User: The target is aspartate racemase, or possibly one domain of it: MIEETAKETRKGIPQIRKVGLLASIGVYKTKIYHRHFKKFNIEVISPGEKDKEEVMKVIYAIKAGDLSEEIKRNILKIAQKLIDKGAEAIIAGCTEIPLILKEGDVSVPIIDPTQILAKVAVQKAKI

The starting nanobody, numbered sequentially along its chain, is: QVQLQESGGGLVQAGGSLRLSCAASGSSIKDKAVGWYRQAPGKEREFVAAIARFGITNYADSVKGRFTISRDNAKNTVYLQMNSLKPEDTAVYYCAVFRSVPEGFPYWGQGTQVTVSS

Computed backbone of the complex, before any changes:
Amino acid sequence: MIEETAKETRKGIPQIRKVGLLASIGVYKTKIYHRHFKKFNIEVISPGEKDKEEVMKVIYAIKAGDLSEEIKRNILKIAQKLIDKGAEAIIAGCTEIPLILKEGDVSVPIIDPTQILAKVAVQKAKI
Amino acid sequence: QVQLQESGGGLVQAGGSLRLSCAASGSSIKDKAVGWYRQAPGKEREFVAAIARFGITNYADSVKGRFTISRDNAKNTVYLQMNSLKPEDTAVYYCAVFRSVPEGFPYWGQGTQVTVSS
């Protein structure tokens, strides 16, 4: 899944160098996005430690059904910090993030690994 | 299926101005982020500017204060106003509509040439 995400990211944005990651704290600890994207010469930018905790709070709020403007504003603020650090796209690194952070909300593409995997599966099924 | 047509490129003297247009057809871009990229001969394509659906903008450091991105959703069009042009701005300029899936990421236009003479 993550290597396919990195392949499709490079394919879609040939000269991309930096992406921002919004994910659970566990995902950040594993460095799994960093390792796979590095194979394609793409740097993965993580939030600062305090902001990683804020992403977790947003994830838990979404799991509890909170899709309020406050929760959206909180995740947008963190996404914008990543963009200000040079992120050229944002990875929605868990399934909760796309529920509140939509295409067009930020000035860079949003990369959804789950939807990329579904696209690849559909293409293989049509062969 | 969105189709993008860039226009407004050409030859201009250093210090001059150009306005690029990216007209979209086939589907609306009002809910999309749209960006401009450029590629000079022998160089990699680089980011220039982007605008989110509600007007938040982002610029490359090399163009801040000189370039302005804007959108007109009624015309399904995005613009790049380029002022105080420098020879270093010479490139093919590409419009891109940012899409999350399944066609992936930016859908690219064909590009328009901008040449800035000294």

Expert: Every structure and outcome here is computed, with effects judged at the predicted interface, and none is measured.

User: If the starting binder acquires A52->I and R53->N in CDR2, which direction does predicted binding move?

Expert: Downward, most likely. A52 rests against target V106, and R53 makes a backbone hydrogen bond with target G104. The variant has no reliable pose, so crowding by the larger isoleucine is only a guess.

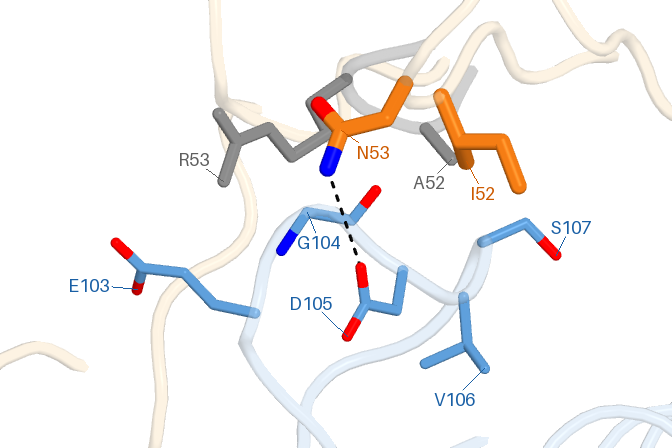
A52->I and R53->N near target G104 and V106, with old side chains gray, new ones orange and target residues blue. Here and below, any dashes link polar atoms that lie close in one sampled model; the text follows the consensus of the predictions, so the two can differ.

User: Would swapping the incumbent for the CDR3 variant with V101->N and P106->D improve our hit?

Expert: No, a predicted setback. V101 lies against target Q115 and I116, and P106 against target I13 and P109. The variant cannot be placed with confidence, but polar replacements plausibly suit these largely nonpolar partners poorly.

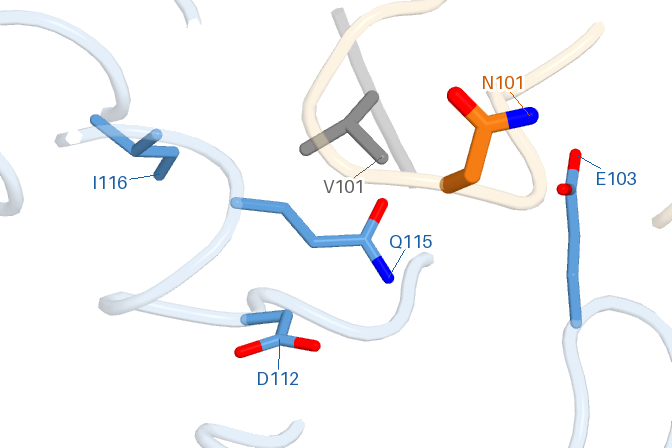
V101->N laid onto the earlier pose, near target Q115 and I116.

User: With G104->E and F105->L in the binder's CDR3, is the result stronger or weaker?

Expert: Weaker, as modelled. Binder G104 only grazes target K119, while F105 spreads over target E8, T9, G12, I13 and I111. Leucine may cover less of that surface, but with the new pose uncertain, neither change can be singled out.

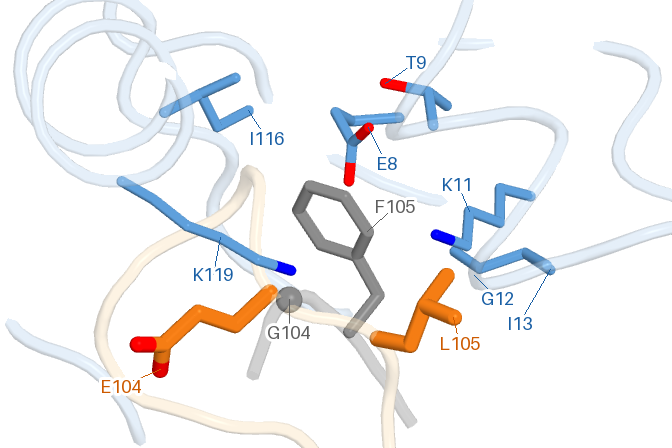
G104->E and F105->L laid onto the earlier pose, near target G12, I13 and K119.

User: Where does the variant with F98->Y and F105->H in CDR3 stand relative to the incumbent?

Expert: About level in predicted binding, so the incumbent stays. Y98 keeps the old ring's contacts with target S107, V108 and P109, whereas H105 merely brushes target G12. A new salt bridge from binder R53 to target D105 may offset that loss.

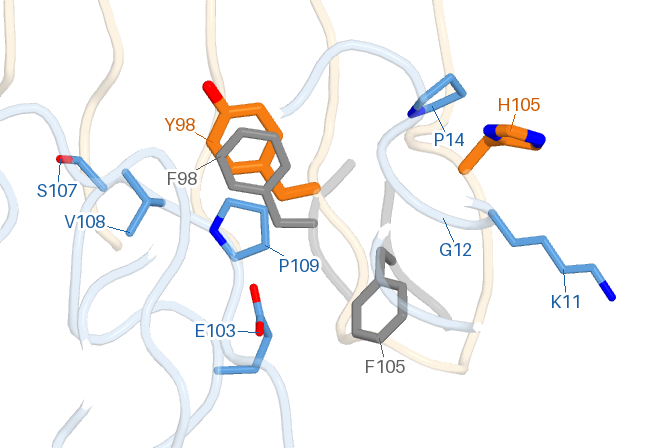
F98->Y and F105->H near target G12, S107, V108 and P109.

User: Suppose CDR3 acquires V101->I and P106->Q. Which way does binding go?

Expert: Upward, by prediction, and this becomes the incumbent. V101 meets target Q115 and I116; I101 reaches target E8, G12, I13, I111 and I116 and forms backbone hydrogen bonds with target I110 and D112. Q106 gives up proline's contacts with target I13 and P109. The loop seems to reseat around the larger hydrophobic side chain, though losing the rigid proline could also help.

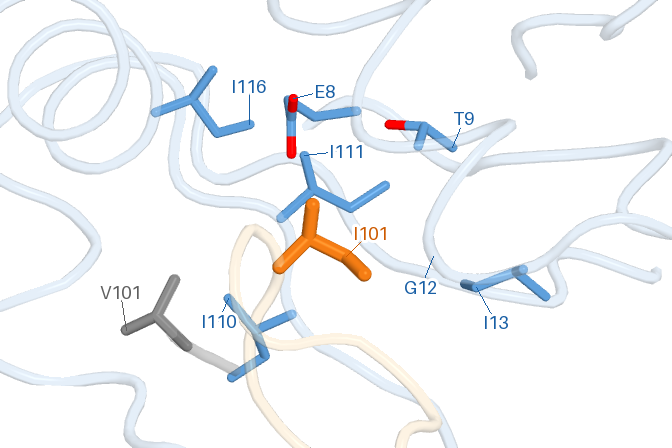
V101->I near target I13, I111 and I116, with the old binder laid onto the new pose.

User: Would a variant with binder G104->F and F105->Y be an improvement?

Expert: No, it is computed to be a setback. F104 presses against target G12, which the glycine only skims, but binder I101 loses that same contact. Y105 drops the hold F105 has on target I13 and P109. Bulk at 104 may displace its neighbors.

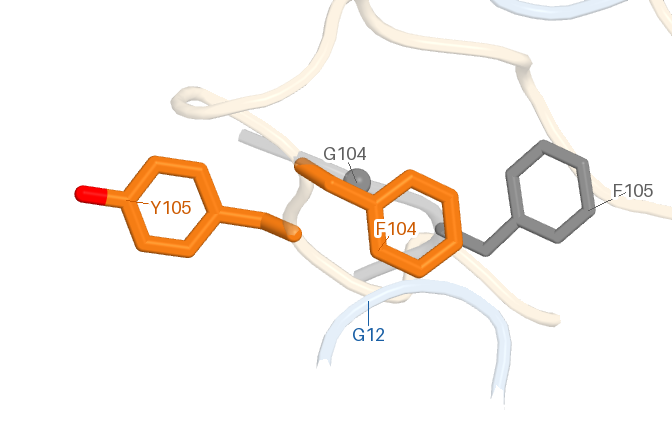
G104->F and F105->Y near target G12, with the old binder laid onto the new pose.

User: Would R53->F and F54->L in CDR2 make a stronger or weaker binder?

Expert: Much weaker, in the prediction. In the incumbent, R53 bonds to the backbone of target G104 and pairs with target D105, which F54 lightly touches. No trustworthy pose emerges, but phenylalanine cannot supply that salt bridge, which may contribute.

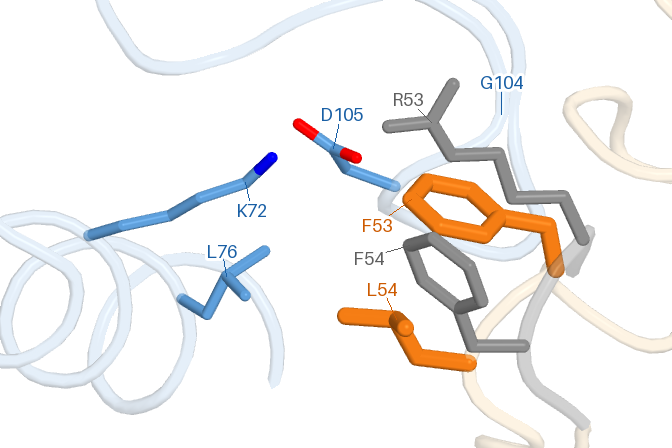
R53->F and F54->L near target G104 and D105.

User: Where does P102->G, in CDR3, stand against the incumbent?

Expert: Behind it in predicted binding. P102 nestles against Q115, I116 and K119 on a target helix, while glycine holds no lasting contact. Binder I101 also loses target E8 and G12, suggesting that proline both covers the helix and braces the loop.

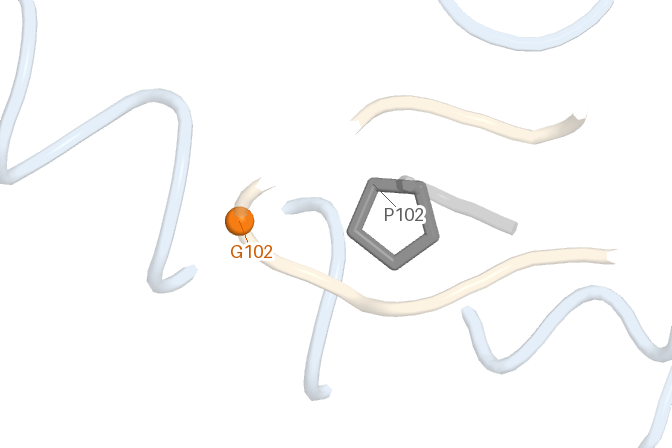
P102->G, with the old binder laid onto the new pose and no target residue close enough to draw.

User: If the incumbent acquires K32->D in CDR1 and P102->L, which direction does binding move?

Expert: Sharply downward, the prediction says. K32 forms a salt bridge with target E103, which aspartate would tend to repel. Leucine lacks the ring that P102 sets against the target helix. Either could matter, and the variant's pose is too uncertain to tell.

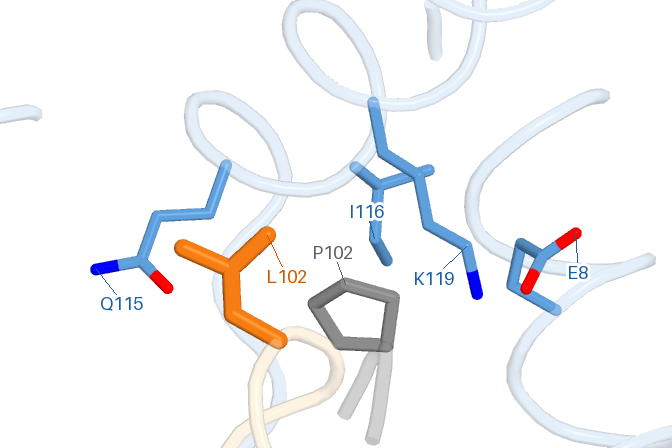
P102->L laid onto the earlier pose, near target Q115, I116 and K119.

User: Would swapping in F105->Y and Q106->L improve the hit?

Expert: Yes, a large predicted improvement, and both are carried forward. Y105 keeps the phenylalanine's contacts with target I13 and P109 and adds target I111. Q106 has no stable partner, while L106 skims target G12, I13 and P109. Better coverage of this nonpolar patch may explain the gain, despite lost polar links to target E103. Since Y105 also appears in the setback with binder F104, its effect may depend on its neighbors.

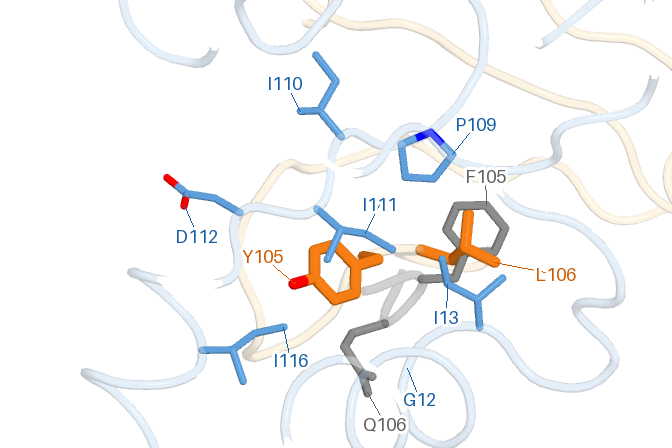
F105->Y and Q106->L near target I13, P109 and I111.

User: With A33->T in CDR1, is the binder stronger or weaker?

Expert: Stronger, as computed, making this the new incumbent. Alanine only brushes target G104, V106 and S107. Threonine sits against S107 and hydrogen-bonds to the V106 backbone, so a small hydroxyl-bearing side chain appears to suit this target loop. Binder E44 also gains a hydrogen bond with target Q15, while binder K32 loses its salt bridge.

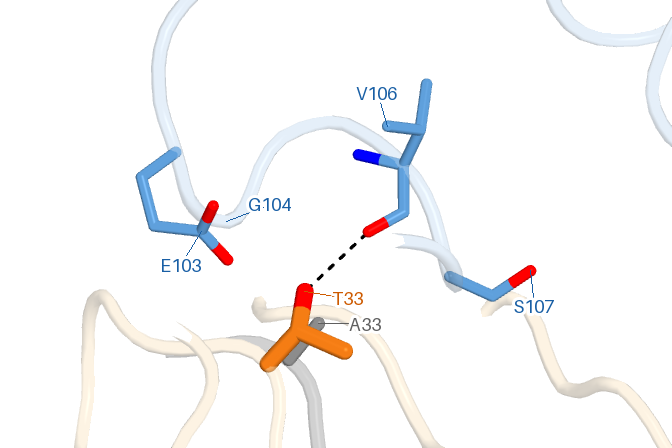
A33->T near target V106 and S107.

User: Where does T33->F stand relative to that incumbent?

Expert: Far behind, by prediction. Phenylalanine has no hydroxyl to offer the backbone of target V106, and its ring is probably too large beside target S107. The variant finds no dependable pose to confirm this.

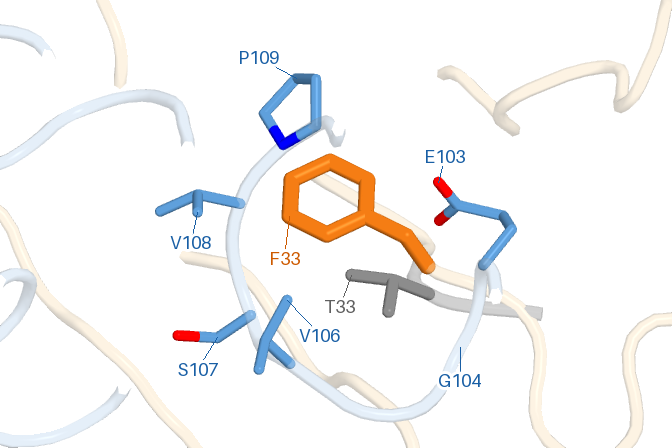
T33->F laid onto the earlier pose, near target V106 and S107.

User: Suppose CDR3 takes on F98->I and S100->T. Which way does binding move?

Expert: Downward, most likely. F98 spans target S107, V108 and P109, but I98 retains only P109. T100 hydrogen-bonds to target E103, which serine only grazes. Meanwhile, binder framework residues Y37 and R45 lose target P14, and E44 loses its bond to target Q15. The new polar contacts apparently do not compensate.

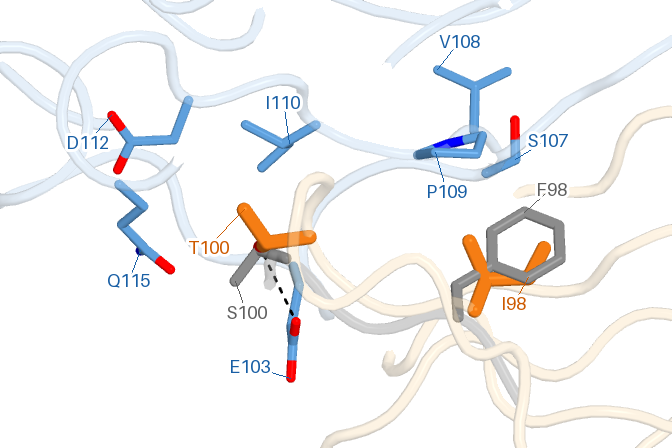
F98->I and S100->T near target E103, S107 and P109.

User: Would pairing F98->I with D31->N in CDR1 improve on the incumbent?

Expert: No, a large predicted setback. N31, like aspartate, hardly meets target E103 and G104. I98 reaches target V108 and P109 but misses S107, and the same framework contacts disappear. That shared pattern casts suspicion on position 98.

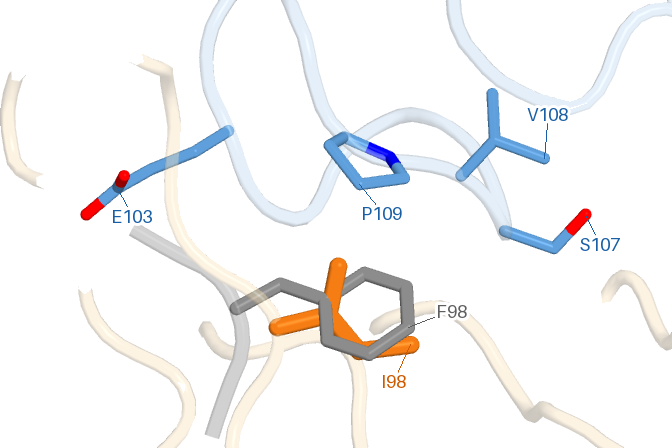
F98->I near target S107, V108 and P109.

User: With E103->L and Y105->D in the binder's CDR3, is it stronger or weaker?

Expert: Much weaker, as modelled. L103 leans on target K119, which the glutamate only skims. But D105 abandons the tyrosine's contacts with target I13 and I111, and binder L106 loses target P14, its partner in the incumbent. A short, charged side chain is probably a poor match for those isoleucines.

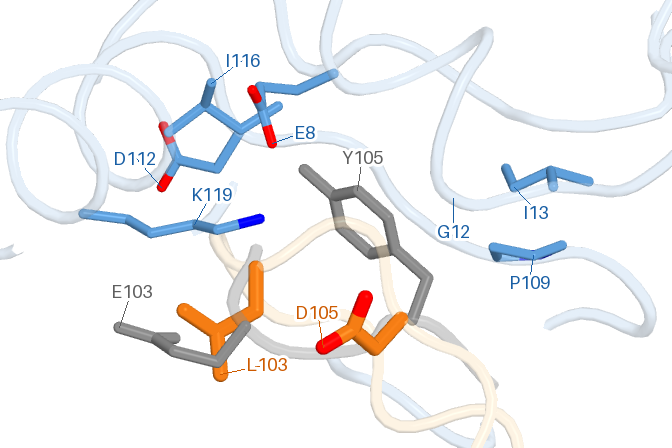
E103->L and Y105->D near target I13 and K119.

User: Where does the variant with T33->G and A52->D stand?

Expert: Behind the incumbent in the prediction. G33 forfeits the hydrogen bond to target V106 and the contact with target S107. D52 touches target D105, V106 and S107, where alanine meets only V106, but it puts one acid beside another. Either change could account for the decline.

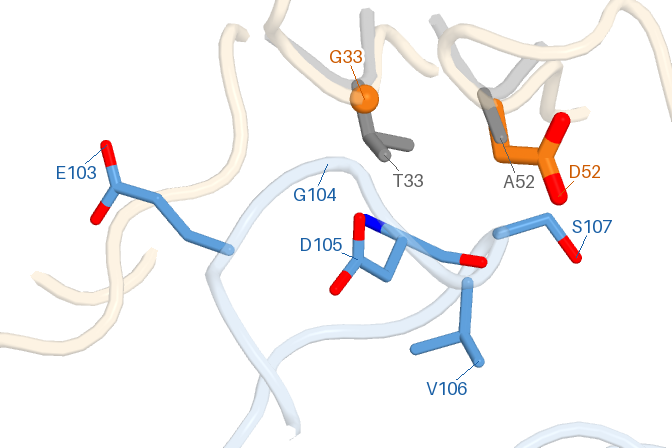
T33->G and A52->D near target D105, V106 and S107.

User: If the incumbent acquires F98->L alone, which direction does binding move?

Expert: Steeply downward, by prediction. Leucine keeps target V108 and P109 but loses S107, and the framework again loses its contacts at target P14 and its hydrogen bond from E44 to target Q15. Salt bridges from binder K32 and R99 to target E103 do not rescue it. With tyrosine tolerated earlier, this suggests a flat aromatic ring helps seat the whole binder.

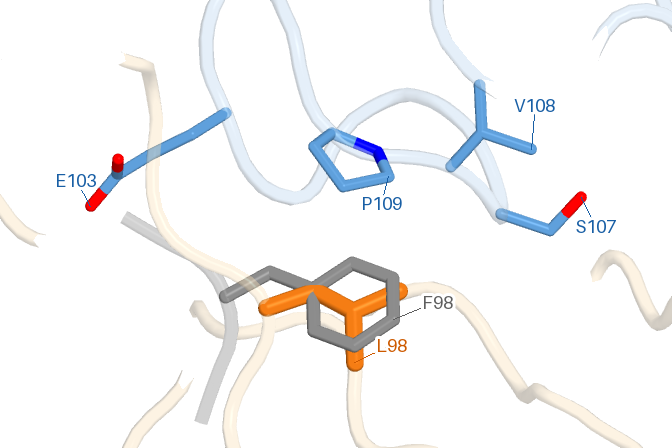
F98->L near target S107, V108 and P109.

User: Would swapping to T33->A and L106->A improve the hit?

Expert: No, a large computed setback. A33 loses the hydrogen bond to target V106, and A106 no longer reaches target P14, which binder Y37 and R45 also release. The first change undoes a known predicted gain, and the second probably adds to the cost.

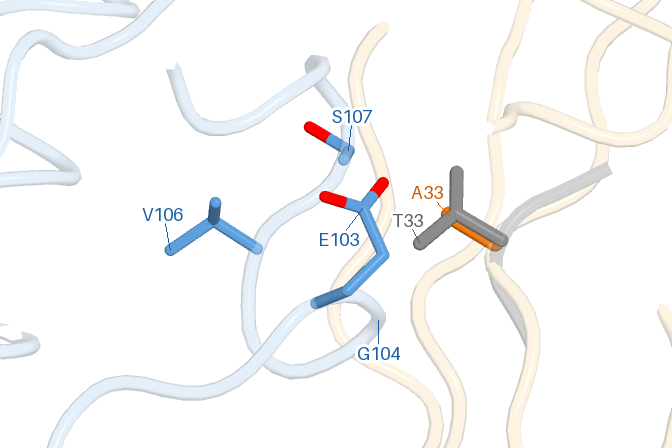
T33->A near target V106 and S107.

User: Which design is best overall, and what does this target want?

Expert: The best carries A33->T, V101->I, F105->Y and P106->L, with a confidently modelled interface and far better predicted binding than the start: QVQLQESGGGLVQAGGSLRLSCAASGSSIKDKTVGWYRQAPGKEREFVAAIARFGITNYADSVKGRFTISRDNAKNTVYLQMNSLKPEDTAVYYCAVFRSIPEGYLYWGQGTQVTVSS

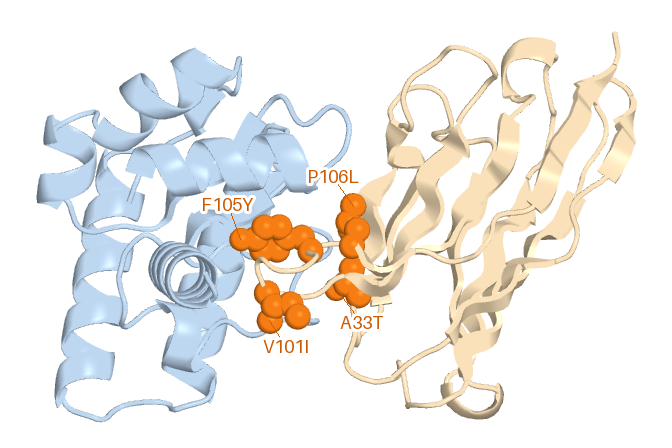
The final complex, target pale blue and binder pale orange, with side chains changed from the start as orange spheres.

Along the target loop from G104 to P109, the predictions favor an aromatic ring at binder 98 and a small hydrogen bonder, threonine, at 33, with A52 and R53 retained. They favor proline at binder 102 against the target's Q115, I116 and K119, tyrosine at 105 over target I13 and I111, and leucine at 106, which joins framework Y37, R45 and W108 around target P14. Binder E44 and R45 hold target Q15. I101 arrives with a predicted gain but is not a main contact in the final pose.

The predictions disfavor aliphatic replacements at binder 98, bulk at 33 and glycine at 102, and, less certainly because changes come in pairs, bulk at 104 and acids at 105 or 106. Extra polar links to target E103 do not appear to repay the loss of close nonpolar packing.